Changing a minibinder against a DUF1617 family protein

The target was a DUF1617 family protein, or possibly one domain of it.

Target sequence: MKKQLKNSEMVVMVQNLRPLLQLRNKIGYIAARNFRMLSTALTEYEAFKHDLINKYGEPDKDESGNETGTISIKVGSPNFKAFCDELAPFNEMEHEVELMTAKYEDTIGCLSGEEILLLDWMLED

Starting binder sequence: SLEEEAREVKAILFGDSDAPVTVDPGTPVYSIGGIAIVVDEDGELVIKFNKDADPSDPNFYLEDFELQ

Every structure and binding outcome here came from prediction, and none was measured.

The first mutant changed the binder by Leu13Glu/Tyr30Phe, and its predicted effect on binding was strongly unfavorable compared with the starting design, which stayed the reference, meaning the best design so far. In the binder's helix, Leu13 had rested against target Phe83 and made a backbone hydrogen bond to target Lys49. Glutamate did neither. On the binder's first strand, Phe30 still met target Gln15 but lacked the hydroxyl to bond with it. The helix also lost contacts with target Gln15, Val75 and Asn91. Putting a charge in a greasy spot was the likely problem, though the two changes were not separated.

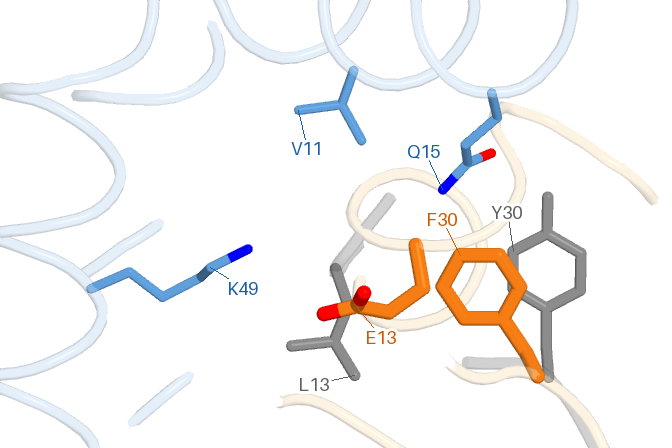
Leu13Glu/Tyr30Phe near target Val11, Gln15 and Lys49, with the old binder laid onto the new pose, old side chains in gray, new ones in orange and target residues in blue. Each close-up shows one of several predicted models, with close polar atoms joined by dashes; the text counts only contacts that most of the models share.

For the Glu5Lys/Ser17Met mutant, the predicted strength of binding held steady, and neither change was kept. The longer Met17, in a binder loop, reached target Gln15 as well as Val12, which serine had already touched. In the binder's helix, however, Lys5 only grazed target Val75, where glutamate had packed, and Ile12 lost its backbone hydrogen bond to target Asn91. Small gains and losses may have cancelled.

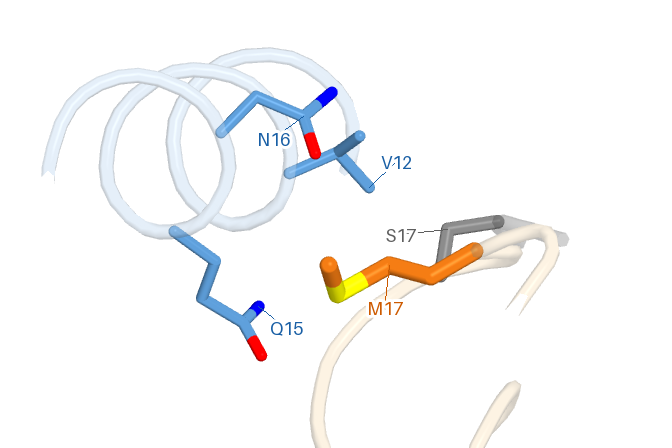
Ser17Met beside target Val12, Gln15 and Asn16.

Leu62Glu left the design an about equally good binder in the prediction, so the reference stood. In the binder's long final loop, Leu62 had leaned on target Phe35 and made a backbone hydrogen bond to target Arg18. Glutamate merely brushed both and formed no salt bridge with the arginine. Placing opposite charges near each other does not guarantee that they pair.

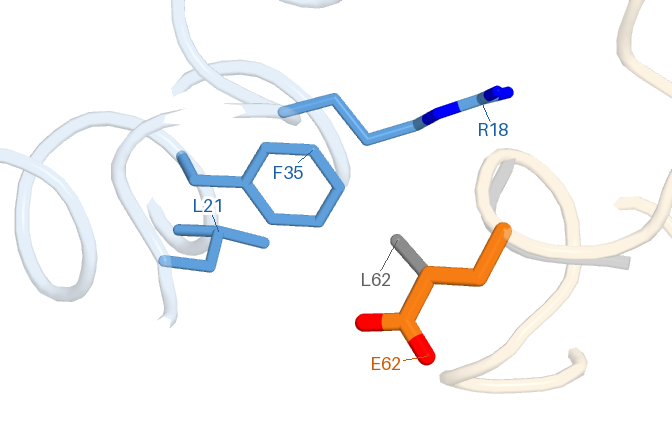
Leu62Glu with target Arg18, Leu21 and Phe35.

The computed outcome of Lys48Arg was a complex of much the same stability, and the change was set aside. On the binder's third strand, arginine did what lysine had done, forming a salt bridge with target Asp60, a hydrogen bond to target Ser72 and a contact with target Thr70. Either long, positive side chain seemed to suit the site.

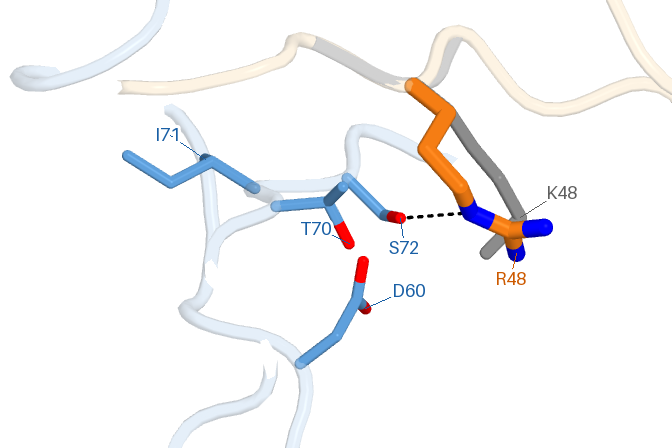
Lys48Arg alongside target Asp60, Thr70, Ile71 and Ser72.

With Tyr30Leu/Glu63Tyr in place, the mutant was predicted to bind less well than the reference. The binder's Tyr30 had both packed against target Gln15 and hydrogen bonded to it, whereas the shorter, nonpolar leucine found no lasting contact. Binder position 63 only skimmed target Arg18 before and after. That pointed to the loss of Tyr30 as the likelier cause, without proving it.

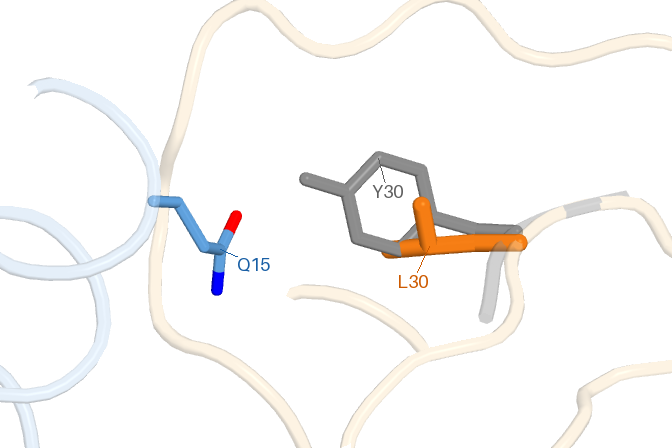
Tyr30Leu and target Gln15.

Engineered into the reference, Leu13Met preserved modelled binding and was not adopted. Methionine kept both the packing against target Phe83 and the backbone hydrogen bond to target Lys49. It is hydrophobic and close to leucine in size, which probably let it fill the same space.

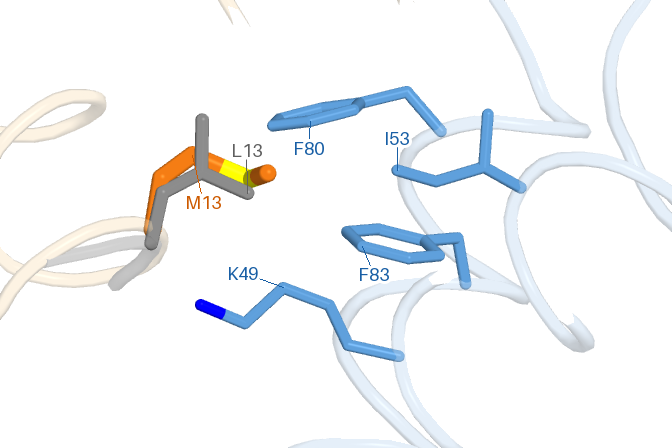
Leu13Met among target Lys49, Ile53, Phe80 and Phe83.

The predicted effect of Glu63Arg on binding was negligible, leaving the reference as it was. This binder loop residue went from a glancing contact with target Arg18 to no persistent contact at all. Reversing its charge probably mattered little because it sat at the margin of the interface.

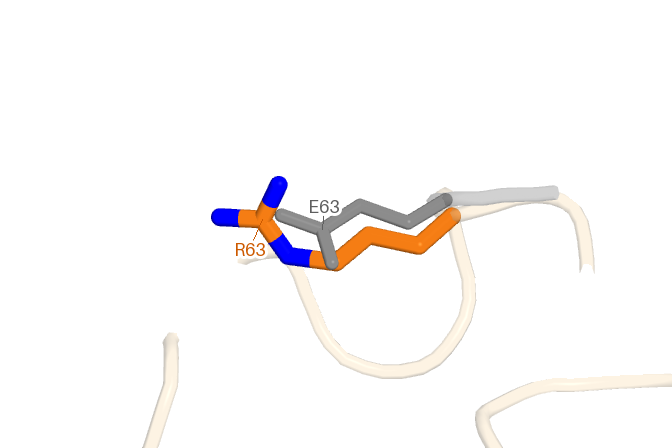
Glu63Arg, with no target residue near enough to be drawn.

For Leu13Val/Leu62Thr, the expected strength of binding persisted, and again the reference stayed. The binder's Val13 kept the backbone hydrogen bond to target Lys49 and settled against target Phe80 instead of Phe83. Its Thr62 still touched target Phe35 but gave up the backbone bond to target Arg18. A smaller hydrophobic residue at position 13 apparently sufficed, perhaps because it still found an aromatic partner.

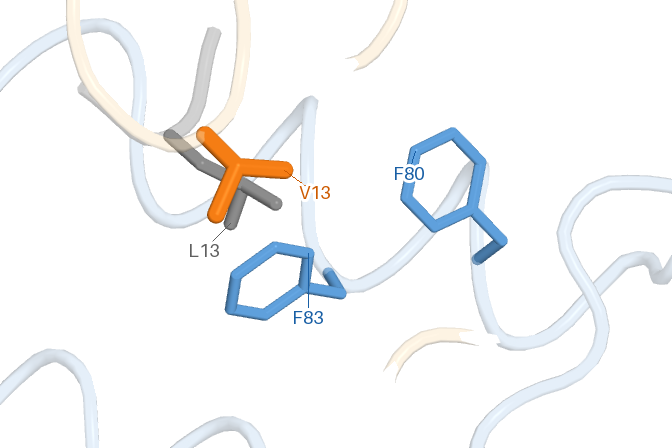
Leu13Val next to target Phe80 and Phe83.

Ile47Val/Leu62Lys made for an equally good predicted binder and was not carried forward. On the binder's third strand, valine, one carbon smaller than isoleucine, lost touch with target Val75 but retained target Phe80 and the backbone pairing with target Ile73. The binder's Lys62 lost the bond to target Arg18 and lay against target Leu21 and Phe35, presumably using the hydrocarbon part of its side chain.

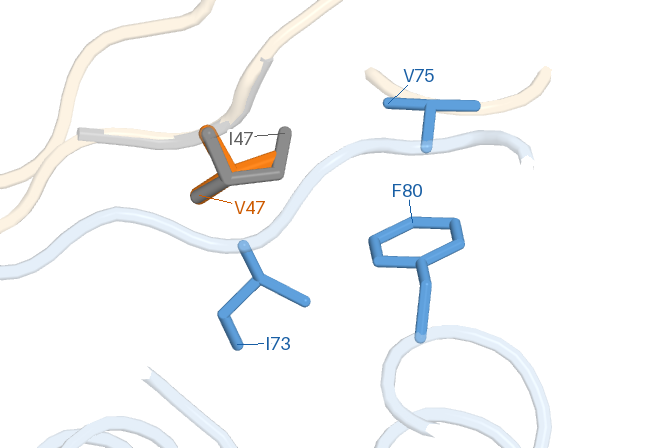
Ile47Val with target Ile73, Val75 and Phe80.

The modelled outcome of Leu13Gln/Phe49Met was a less stable complex, so both changes were dropped. The binder's Gln13 retained leucine's contacts but put a polar amide against target Phe83. On its third strand, Met49 kept the packing against target His50 and Ile53 and the backbone bond to target Ile71, while losing the ring's packing on that isoleucine. Elsewhere, contacts with target Val12, Gln15 and Thr43 went, and a backbone bond to target His50 appeared. Polarity at position 13 was a plausible cost, but either change could have been responsible.

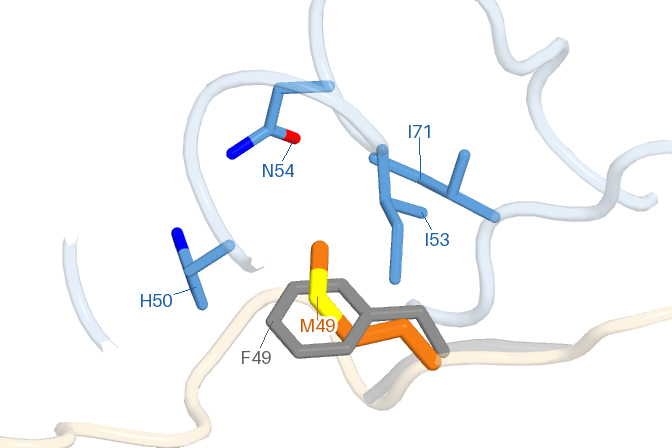
Phe49Met among target His50, Ile53, Asn54 and Ile71.

With Asn50His, the mutant was predicted to match the reference and did not replace it. On the binder's third strand, asparagine had hardly reached target Gly69. Histidine packed against target Thr70, but the binder's Lys48 stopped doing so, which looked more like a trade than a gain. The binder's Tyr61 also lost its backbone bond to target Arg18.

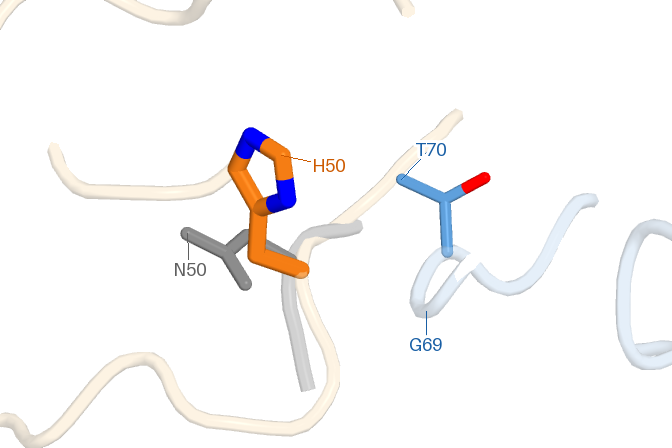
Asn50His beside target Gly69 and Thr70.

Built into the reference, Tyr61Phe maintained predicted binding, and tyrosine stayed. This binder loop residue nestled among target Val14, Phe35, Ser39, Leu42 and Glu46. Phenylalanine kept all that packing while losing the hydrogen bond to target Glu46 and the backbone bond to target Arg18. The ring therefore seemed to matter more than the hydroxyl.

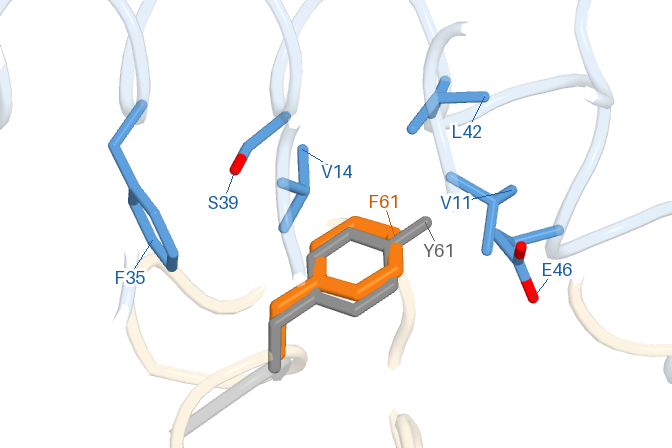
Tyr61Phe with target Val11, Val14, Phe35, Ser39, Leu42 and Glu46.

Ile47Val/Phe65Val had no appreciable computed effect on binding and was left behind. The binder's Val47 again let go of target Val75 while holding on to target Ile73 and Phe80. Near the binder's tail, Phe65 had only grazed target Thr70, so there was probably little to lose when valine made no steady contact.

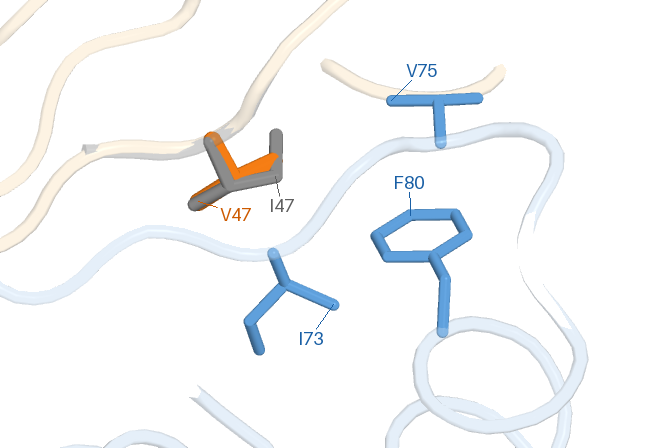
Ile47Val near target Ile73, Val75 and Phe80.

For the Phe49Leu/Phe65Tyr mutant, the predicted strength of binding grew, and it became the new reference. The binder's Leu49 kept the packing against target His50 and Ile53 and the backbone bond to target Ile71, though it no longer packed on that residue. Nearby, the binder's Ile47 gained packing with target Ile53, Ile73 and Phe83, while its Lys51 lost a salt bridge to target Glu67 and its Pro55 left target Thr43. Replacing the bulky ring with leucine may have let the strand seat more snugly. The binder's Tyr65 had no stable contact, but neither change was tested alone, so the credit belonged to the pair.

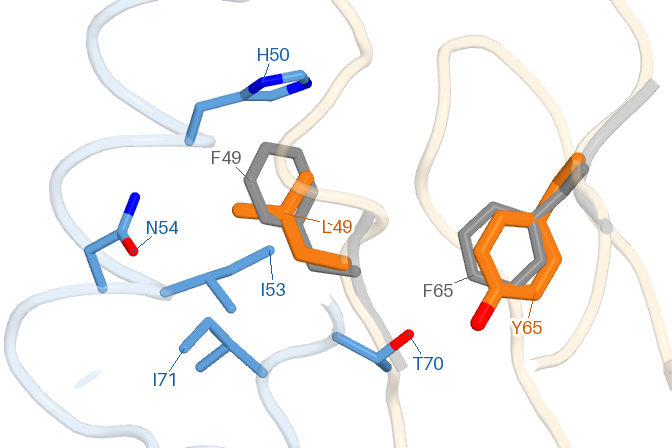
Phe49Leu/Phe65Tyr with target His50, Ile53, Asn54, Thr70 and Ile71.

Phe60Tyr left the design a stronger predicted binder, and it joined the previous pair in the reference. The binder's loop residue Phe60 already lay against target Glu46 and His50. Tyrosine kept that packing and added hydrogen bonds to both, so its hydroxyl probably supplied the partner these polar residues could use. The gain came even though the binder's Phe14 lost its backbone bond to target Gln15 and its Tyr30 lost contact with the same residue.

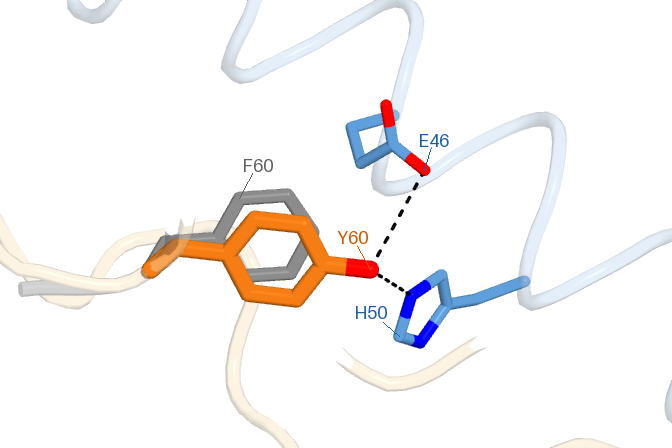
Phe60Tyr beside target Glu46 and His50.

The predicted outcome of Phe14Ile/Tyr61His was a greatly destabilized complex, and the pair was discarded. In the binder's helix, Ile14 packed against target Val11, where phenylalanine had made only light contacts. The binder's His61 retained most of tyrosine's neighbors but lost both the packing and the hydrogen bond with target Glu46, and its Tyr60 stopped bonding to that glutamate too. A smaller, more polar ring may have suited this largely hydrophobic pocket poorly, although a cost from Phe14Ile could not be excluded.

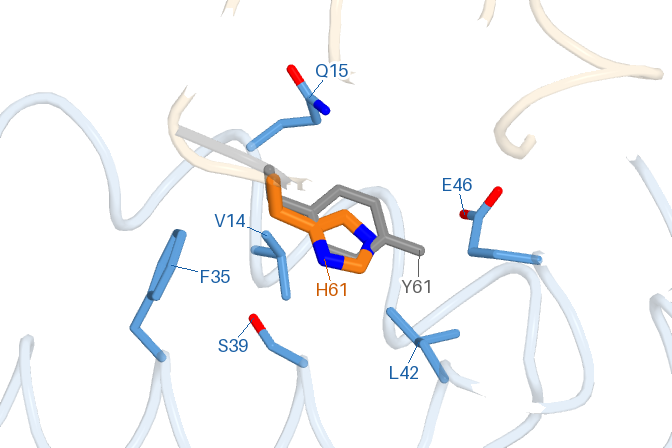
Tyr61His among target Val14, Gln15, Phe35, Ser39, Leu42 and Glu46.

When Ile47Val went in alone, the mutant was expected to bind about as well as the reference, which kept its isoleucine. Valine lost contact with target Phe83 but preserved the packing against target Phe80 and the backbone bond to target Ile73. Those remaining interactions appeared to be enough.

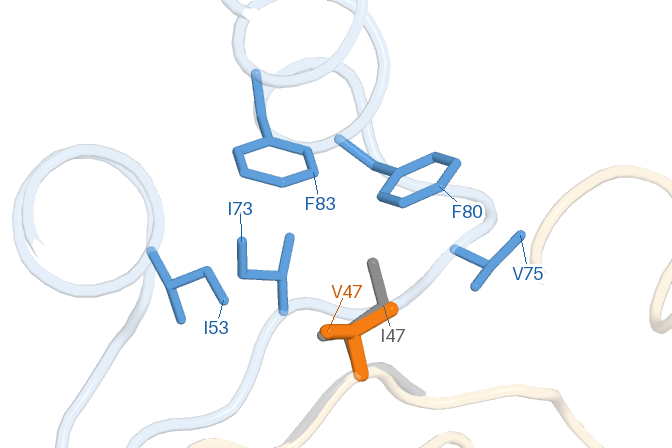
Ile47Val amid target Ile53, Ile73, Val75, Phe80 and Phe83.

Introduced together, Ile47Val/Tyr61Phe preserved computed binding without displacing the reference. The binder's Val47 again fell short of target Phe83, and its Phe61 kept all of tyrosine's packing. Neither binder position 60 nor 61 now hydrogen bonded to target Glu46. This suggested that losing those bonds was not enough to explain the large drop with Phe14Ile/Tyr61His.

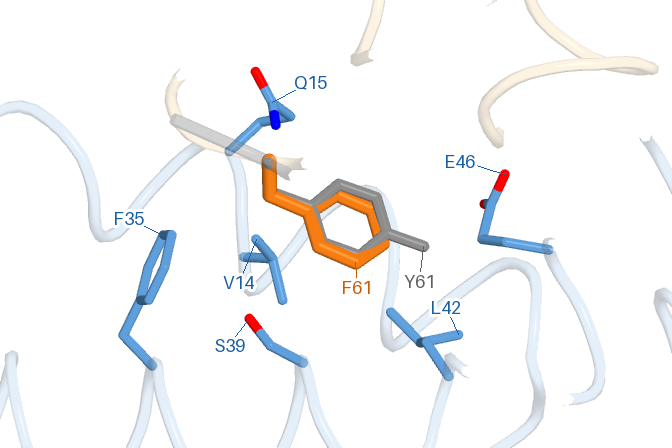
Tyr61Phe near target Val14, Gln15, Phe35, Ser39, Leu42 and Glu46.

The modelled effect of Ile47Val/Asp54Lys on binding was neutral, and neither change was kept. The binder's Val47 once more gave up target Phe83, while its Leu49 picked up packing against target Ile71. Binder loop position 54 had no sustained target contact with either side chain, which probably explained why the charge reversal was tolerated.

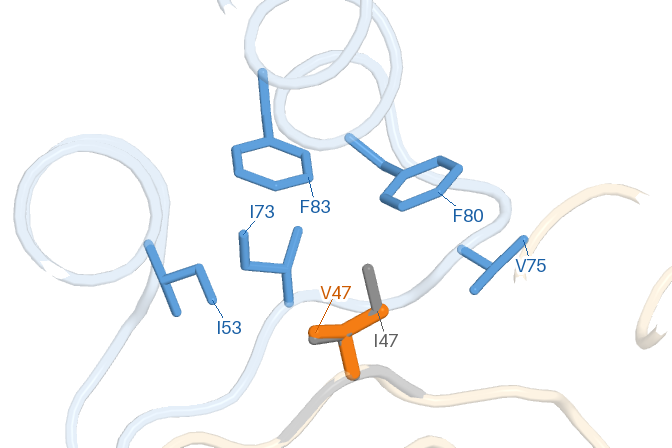
Ile47Val alongside target Ile53, Ile73, Val75, Phe80 and Phe83.

The best design overall was therefore Phe49Leu/Phe60Tyr/Phe65Tyr. It was predicted to bind far better than the starting design, and its interface was modelled with confidence.

Final binder sequence: SLEEEAREVKAILFGDSDAPVTVDPGTPVYSIGGIAIVVDEDGELVIKLNKDADPSDPNYYLEDYELQ

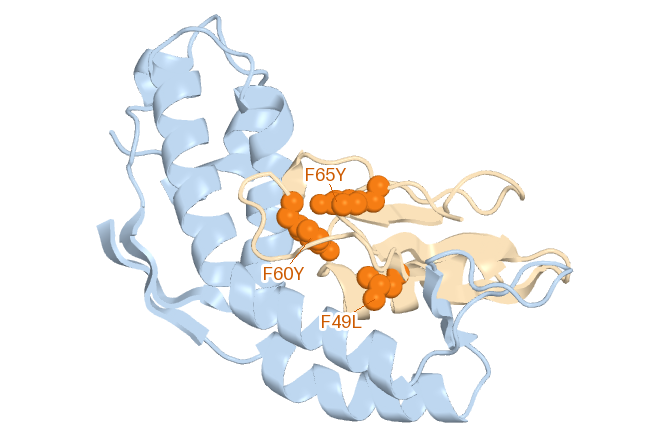
The whole final complex, with the target in pale blue, the binder in pale orange and the side chains that differ from the start as orange spheres.

Against this target, the predictions favored a binder whose positions 45, 47, 49 and 51 paired backbone to backbone with target Val75, Ile73, Ile71 and Gly69. Along that stretch of the binder, isoleucine or valine served at 47, and lysine or arginine at 48 met target Asp60. Leucine at 49, against target His50 and Ile53, was favored in combination with tyrosine at 65. The binder's helix covered target Val75, Phe80, Phe83 and Cys84 with hydrophobic residues at 9, 12 and 13, the last accepting leucine, methionine or valine.

In the binder's final loop, the predictions favored tyrosine at 60, facing target Glu46 and His50, and tyrosine or phenylalanine at 61, in the pocket around target Phe35 and Leu42. Binder positions 54, 62 and 63 tolerated changes of charge with no expected gain. The binder residues to avoid were glutamate or glutamine at 13, histidine at 61 and, at least in the starting design, replacements for Tyr30. Each of those warnings rested on mutants with two changes, so their partners, including Phe14Ile and Phe49Met, remained suspect too.